A nanobody against a Flavobacteriales PsbP C-terminal domain-containing protein

The target was a PsbP C-terminal domain-containing protein from Flavobacteriales, possibly one domain of it, and the binder was a 126-residue nanobody. All structures and binding effects here, however believable, were computed and not measured.

Target sequence: MMKKIILAFALVSGSLFFAQKTGVYDSPNYSINVPKGWKSTNDSDIVNIFPTNEIGAITISEYHDLNLPKEEMKKFILALYKSQDSENKVKENKSKKGYTEYFYEYFDEKEKLFWVTKAFQKEKALYLVTINCGQKFWNGNYMTLFNETFNSFKIKK

Starting nanobody, numbered sequentially and not by an antibody scheme: EVQLVESGGGLVQPGGSLRLSCAASGRTSSIGNMAWFRQAPGQEREFVAGINHDGSLTLYADSVRGRFTNSRDNSKNTLYLQMNSLRAEDTAVYYCAATETKSVLGFFKPSKYDYWGQGTLVTVSS

The two are predicted to dock like this:
Amino acid sequence: MMKKIILAFALVSGSLFFAQKTGVYDSPNYSINVPKGWKSTNDSDIVNIFPTNEIGAITISEYHDLNLPKEEMKKFILALYKSQDSENKVKENKSKKGYTEYFYEYFDEKEKLFWVTKAFQKEKALYLVTINCGQKFWNGNYMTLFNETFNSFKIKK
Amino acid sequence: EVQLVESGGGLVQPGGSLRLSCAASGRTSSIGNMAWFRQAPGQEREFVAGINHDGSLTLYADSVRGRFTNSRDNSKNTLYLQMNSLRAEDTAVYYCAATETKSVLGFFKPSKYDYWGQGTLVTVSS
Repeated sequence: MMKKIILAFALVSGSLFFAQKTGVYDSPNYSINVPKGWKSTNDSDIVNIFPTNEIGAITISEYHDLNLPKEEMKKFILALYKSQDSENKVKENKSKKGYTEYFYEYFDEKEKLFWVTKAFQKEKALYLVTINCGQKFWNGNYMTLFNETFNSFKIKK
Repeated sequence: EVQLVESGGGLVQPGGSLRLSCAASGRTSSIGNMAWFRQAPGQEREFVAGINHDGSLTLYADSVRGRFTNSRDNSKNTLYLQMNSLRAEDTAVYYCAATETKSVLGFFKPSKYDYWGQGTLVTVSS
């Protein structure tokens, strides 16, 4: 009952923003390129960026005053998806900029959604960047746009 | 509707211990994640410890990790915070909070919690 209402409300009823510059969502702490015609919402430093047909989204969650040890970070990422995977399925990648990135892929069998997650922790801030996309569209043109948008995410200093 | 009532606050010397409890009543079957937040005078509410719906995930603010233990007993609809090795900077009003969602996306964000208790004061002073 409330879950169904919240889902519809979260996708559409958030504060609606268009890119301030052609193709860029620019916040105080990060930037990300946004394809023309895509929409964004911001709710308490949780930003969704998505095409108008809403077949998927990129979500950016920003957390401050937080410093999770490696084990807590992996458990947090698995808990986002209620995943039964072991912690070693969350891959660590060494950042060129001297911080650790975490990477996790998940398929939601019930909703038929693919998810990709990257988490970045620098000092006392955590950035969680996710893609979701319907299974039907995973290997199509939208997935190319999602990946390009996702890979344009940059933490500012 | 859910009601949350904190108890267990008080005055304690540095290095001491306190155990906070948060009793939930009402539509308790709708409770997902629970957390403790605290607020010192002139500061914003800050995350202390969170625990997901089945207790499989417990996360802590860096300032309390190793000193505080968060746990929940779903059969009693009660959240606990064991606070050891208390310091002056732990002085604050401690709030219990609960969500209806099981998603941990908003775990650390006060604005994502649906229900709040009235708070219990913890004072750490010599």

The starting design lay across a helix and neighboring strands and loops of the target. From the binder's CDR2, L57 rested against target K75 and F76, and L59 against E72 and F76. In its framework, D62 touched target N67, while R65 hydrogen-bonded to the N67 backbone, met P69 and formed a salt bridge with E72.

In CDR3, V104 covered target F76, A79 and L80, L105 touched I46 and made a backbone hydrogen bond to Y63, and F108 sat among Y63, L66 and F76. Binder K109 lay against target Y63 and hydrogen-bonded to the backbones of S44 and E62, and binder K112 paired with target D43. Each variant was built on the running best and compared with it.

1. The CDR2 substitution T58V was expected to enhance affinity. Neither threonine nor valine made steady contact with the target, so the contacts did not explain the gain. Exchanging a hydroxyl for a methyl may have steadied the segment between the binder's L57 and L59. This variant became the running best.

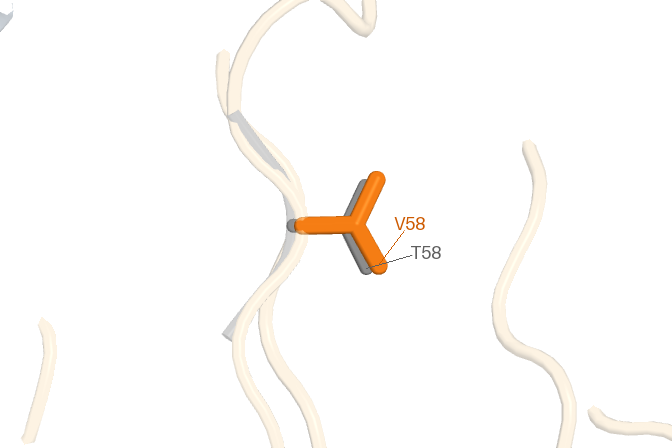
T58V, with no target residue near enough to draw; close-ups show the old side chain in gray, the new in orange and target residues in blue. Each close-up shows one of several predicted models, with close polar atoms joined by dashes; only those that persist from model to model count as bonds in the text.

2. L59R in CDR2, with F108L in CDR3, underperformed badly in silico. L59 had touched target E72 and F76, and F108 had by now nestled among Y63, L66, L68 and F76. The variant could not be placed reliably. A charge beside a greasy patch or the loss of an aromatic ring could each have been responsible.

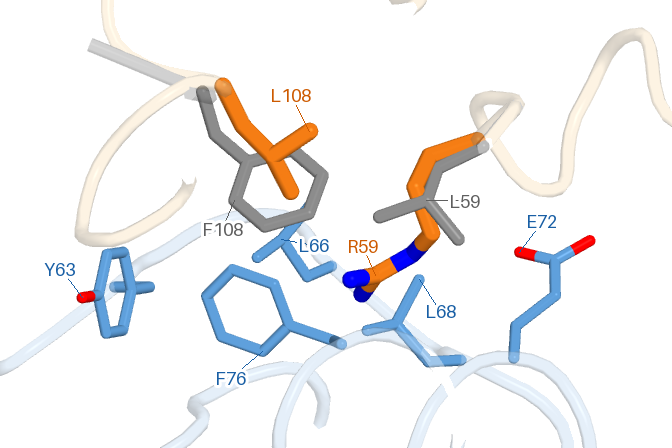
F108L and L59R, laid onto the earlier design's pose, with target Y63, L66, L68, E72 and F76.

3. Combining L57F with F108Y was predicted to weaken binding greatly, and no trustworthy pose emerged. Both original residues had leaned on target F76. One substitution added bulk against the helix and the other brought a hydroxyl into a hydrophobic cluster, but this variant could not separate their effects.

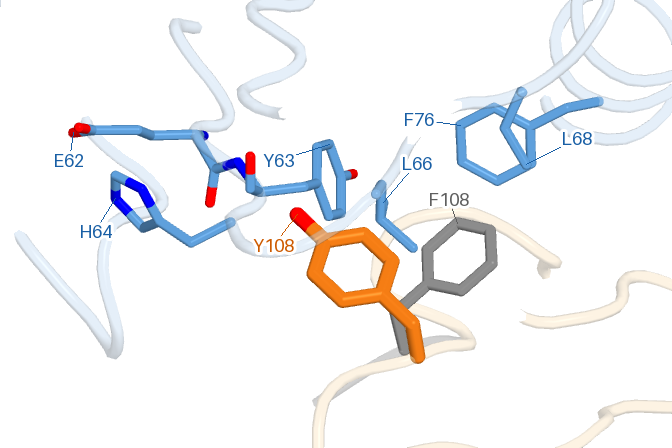
F108Y, laid onto the earlier design's pose, with target Y63, L66, L68 and F76 among the residues drawn.

4. The CDR3 pair K102D and F108Y came out far behind in the prediction. Where K102 had only grazed target K82, D102 formed a salt bridge with it. Y108, however, kept L66 and L68 while losing Y63 and F76. Binder L59 also left target F76, D62 left N67, and L105 left I46. The new charge pair apparently could not offset this wider loosening.

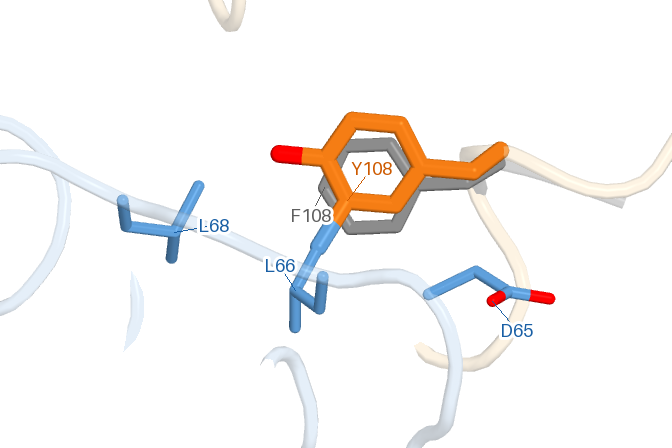
F108Y, with the old binder laid onto the new pose, beside target D65, L66 and L68.

5. With L105F in CDR3, the nanobody was predicted to bind more weakly. The ring kept leucine's contacts, now target F9, I46 and L80, preserved the backbone bond to Y63, and added T59 and L128. In the framework, binder F47 gained target L66 and D62 paired with K124, but binder E46 approached the like-charged target D65. The larger side chain may have shifted the fit, so that extra contact brought no benefit.

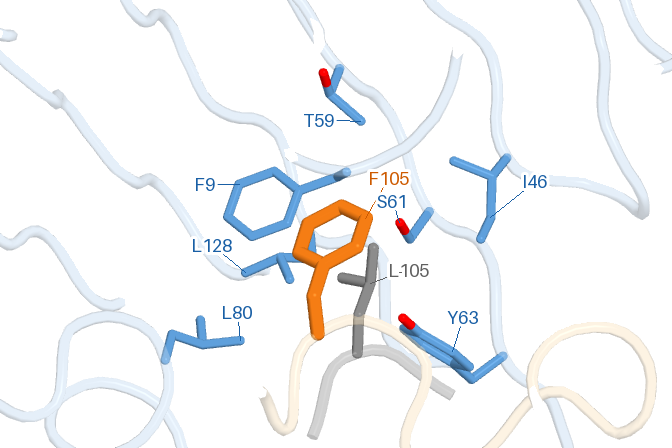
L105F among target F9, I46, T59, S61, Y63, L80 and L128.

6. L57T in CDR2, together with S111Q in CDR3, was expected to hurt severely. L57 had lain against target K75 and F76, and S111 had hydrogen-bonded to target S44. No dependable pose remained. Threonine offered less nonpolar reach and glutamine was much longer than serine, but the cost could not be assigned to either.

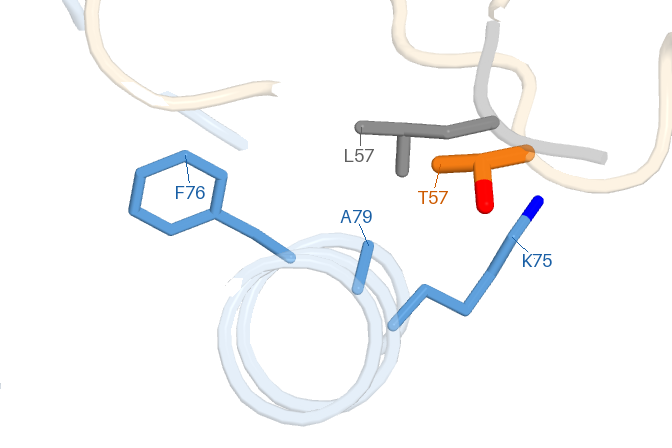
L57T beside target K75, F76 and A79.

7. The CDR3 charge reversals K109E and K112D were expected to reduce affinity sharply, and left the binding pose uncertain. K109 had bonded to the target's S44 and E62 backbones and lain along I46 and Y63, while K112 had bonded to S13 and paired with D43. Carboxylates cannot donate hydrogen bonds as lysine does, and were probably repelled by this acidic stretch.

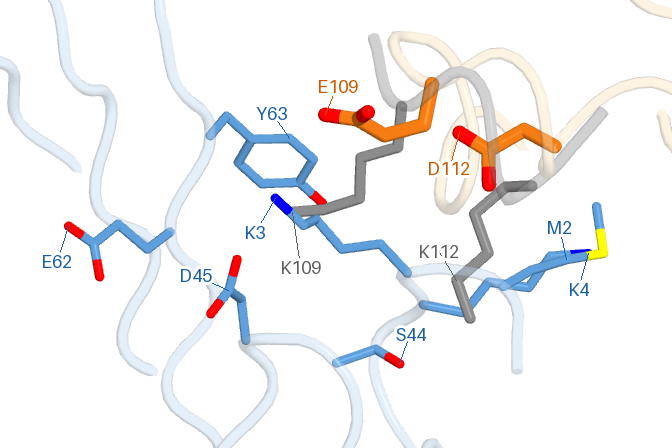
K109E and K112D with target M2, K3, K4, S44, D45, E62 and Y63.

8. On its own, L57F underperformed by a wide margin in silico. Leucine's contacts with target K75 and F76 gave way to a complex that could not be modelled with confidence. This substitution was therefore enough to account for variant 3. A rigid ring perhaps fitted the helix surface less well than a branched aliphatic chain.

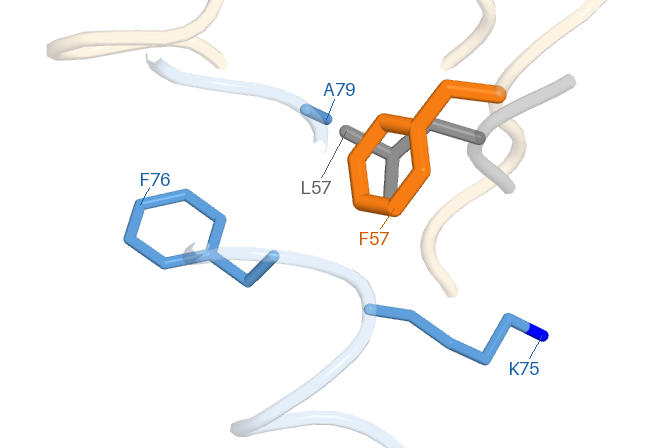
L57F beside target K75, F76 and A79.

9. V104L and F107I, both in CDR3, came out ahead in the prediction. L104 kept target A79 and L80 but gave up valine's contact with F76, and I107 only brushed F76, as phenylalanine had. Binder L105 also lost target L80. The contacts offered no clear reason for the gain, and neither substitution could be credited alone. Both entered the running best.

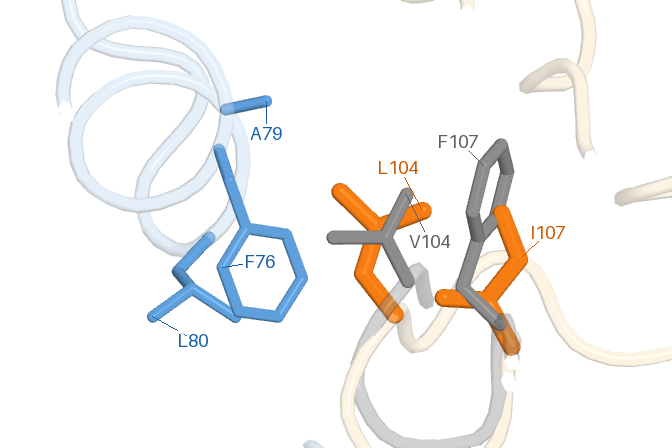
V104L and F107I with target F76, A79 and L80.

10. L105S was predicted to bind much more weakly. Serine preserved the backbone hydrogen bond to target Y63 but lost leucine's packing against F9 and I46, and binder K109 let go of target S44. The backbone bond was evidently not enough: the position seemed also to need a nonpolar side chain of about leucine's size.

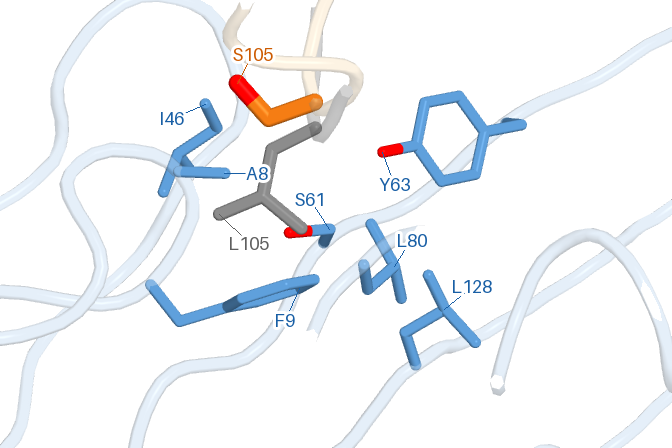
L105S among target A8, F9, I46, S61, Y63, L80 and L128.

11. F108Y alone was expected to hurt greatly. Phenylalanine had been surrounded by target Y63, L66, L68 and F76, whereas the tyrosine variant found no convincing pose. Burying a hydroxyl is costly without room and a bonding partner, which may have been the problem here and may have contributed in variants 3 and 4.

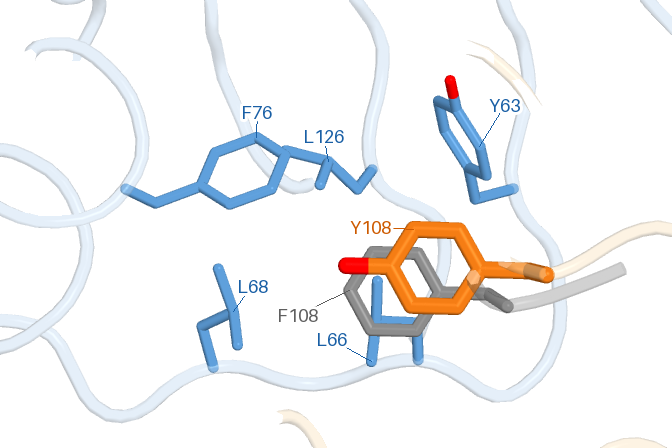
F108Y among target Y63, L66, L68, F76 and L126.

12. The CDR3 substitution K109Y fell far behind in the prediction. Tyrosine kept the bond to the target's E62 backbone and the contact with Y63, and added D45, but lost S44 and I46. Binder L105 also left target I46, and F108 left L68. Lysine's flexible chain and positive tip probably suited this acidic region in a way a neutral ring could not.

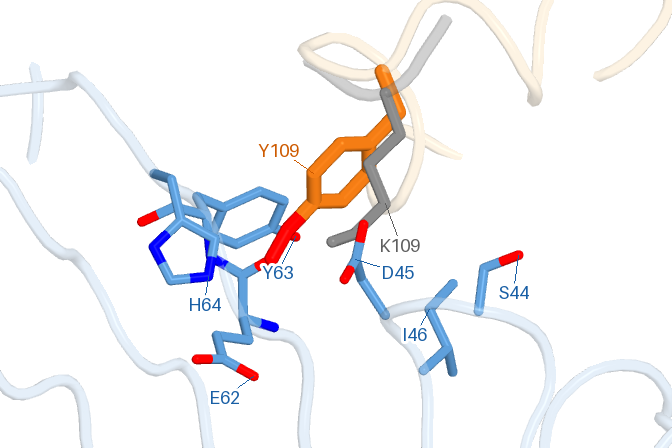
K109Y with target S44, D45, I46, E62, Y63 and H64.

13. Two CDR2 tyrosines, L57Y and L59Y, were expected to reduce affinity markedly. The leucines had together covered target E72, K75 and F76, and without them no reliable pose was found. The result echoed L57F and suggested that rings fitted poorly against the helix, though it did not isolate position 59.

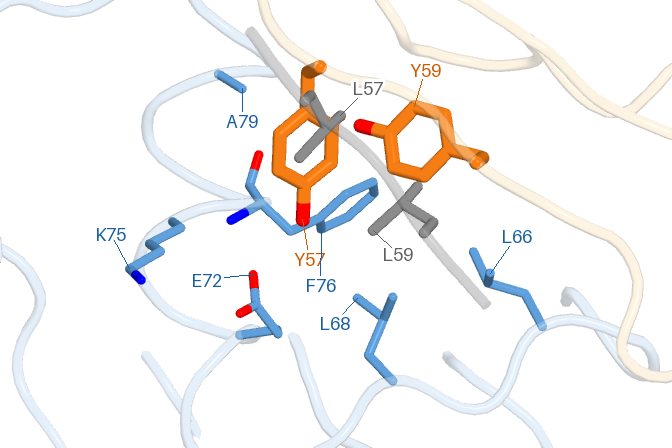
L57Y and L59Y with target L66, L68, E72, K75, F76 and A79.

14. S111N in CDR3 left the predicted affinity essentially unchanged. Asparagine hydrogen-bonded to target S44 just as serine had, suggesting that either small polar side chain could serve. The running best kept serine.

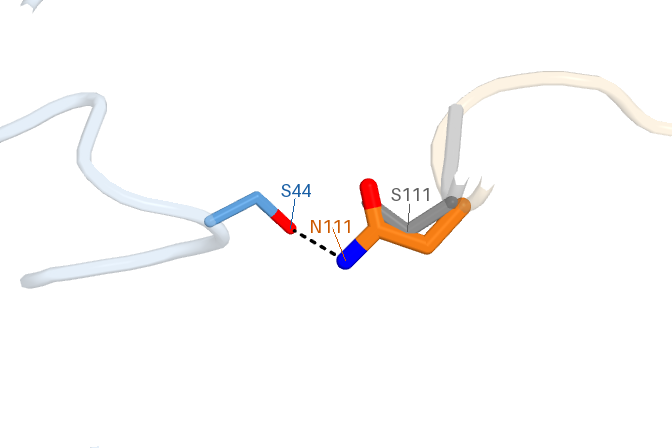
S111N beside target S44.

15. K102D with S103N, both in CDR3, outperformed the running best in silico. K102 had lacked a steady contact, whereas D102 touched target K82 and formed a salt bridge with it. N103 lost serine's hydrogen bond to the target's F9 backbone, and binder L105 regained target L80. The salt bridge was a plausible source of the gain, though K102D was never tested alone. Both substitutions were carried forward.

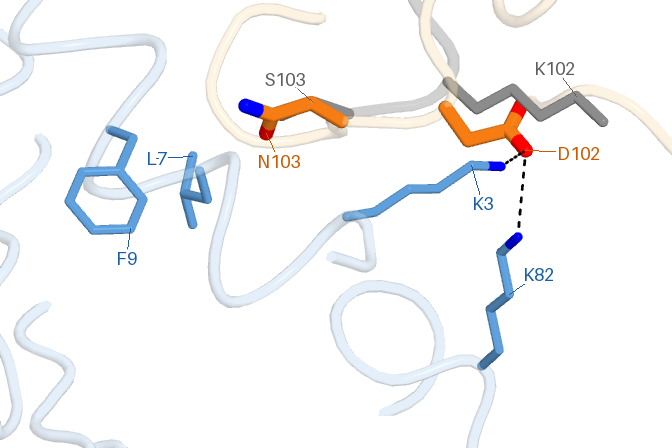
S103N and K102D with target K3, L7, F9 and K82.

16. L105F, made on this updated design, was expected to reduce affinity. The ring kept target L80 and the backbone bond to Y63, and reached F9, L128 and T130, but lost I46. Since I46 had been retained in variant 5, its loss could not explain both results. A poorer fit for the bulky ring was the likelier common cause.

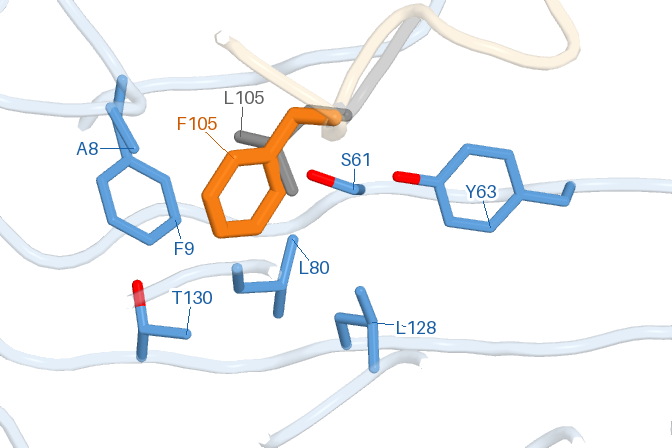
L105F among target A8, F9, S61, Y63, L80, L128 and T130.

17. L57Q with F108N was predicted to bind far more weakly, with no credible pose. L57 had covered target K75, F76 and A79, and F108 had met Y63, L66, L68 and F76. Polar amides at both positions probably stripped away much of the hydrophobic interface, although their separate shares were unknown.

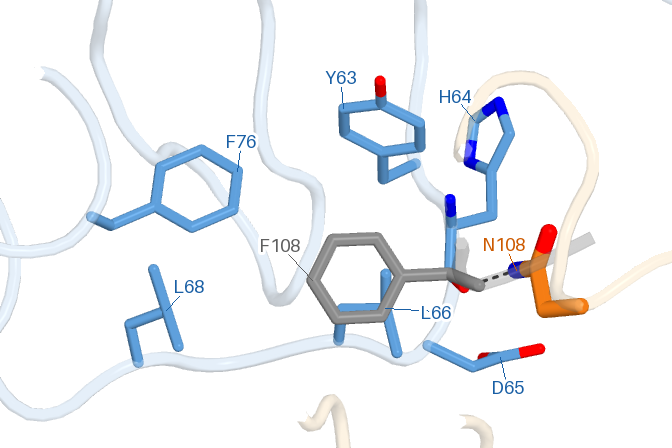
F108N with target Y63, H64, D65, L66, L68 and F76.

The overall best design was variant 15, carrying T58V, K102D, S103N, V104L and F107I. It came out far ahead of the start in the prediction, with a confidently modelled interface that also included a backbone hydrogen bond from binder Y60 to target E72.

Final nanobody: EVQLVESGGGLVQPGGSLRLSCAASGRTSSIGNMAWFRQAPGQEREFVAGINHDGSLVLYADSVRGRFTNSRDNSKNTLYLQMNSLRAEDTAVYYCAATETDNLLGIFKPSKYDYWGQGTLVTVSS

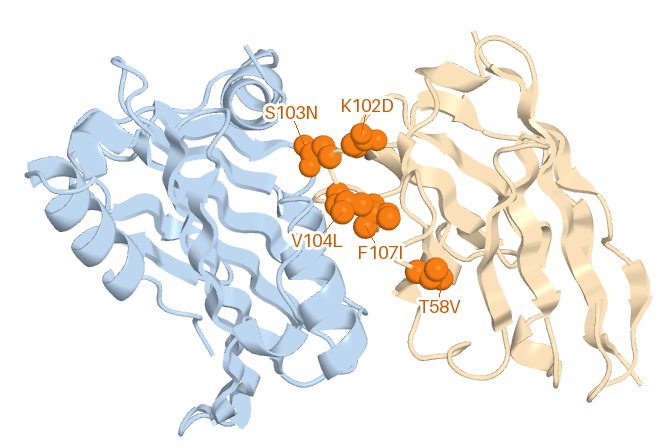
The whole final complex, with the target in pale blue, the binder in pale orange and side chains that differ from the start as orange spheres.

The predictions favored closely fitted hydrophobic side chains over the target's central patch. That meant phenylalanine at binder position 108 against target Y63, L66, L68 and F76, leucine at 105 against I46 and L80, and leucines at 57 and 59 along the helix, although 59 was only changed in pairs. Leucine at 104 covered target A79 and L80, and valine at 58 and isoleucine at 107 were retained despite little or no contact.

Around that patch, the predictions favored complementary polar groups: binder K109 and K112 toward the target's acidic D43, D45 and E62 region, D102 opposite K82, and serine or asparagine at 111 beside S44. Binder R65 paired with target E72 in both the starting and final designs, but was never varied. The changes they argued against were a ring at binder position 57, tyrosine at 108 or 109, phenylalanine or serine at 105, and the paired swaps to acids at 109 and 112 or to amides at 57 and 108.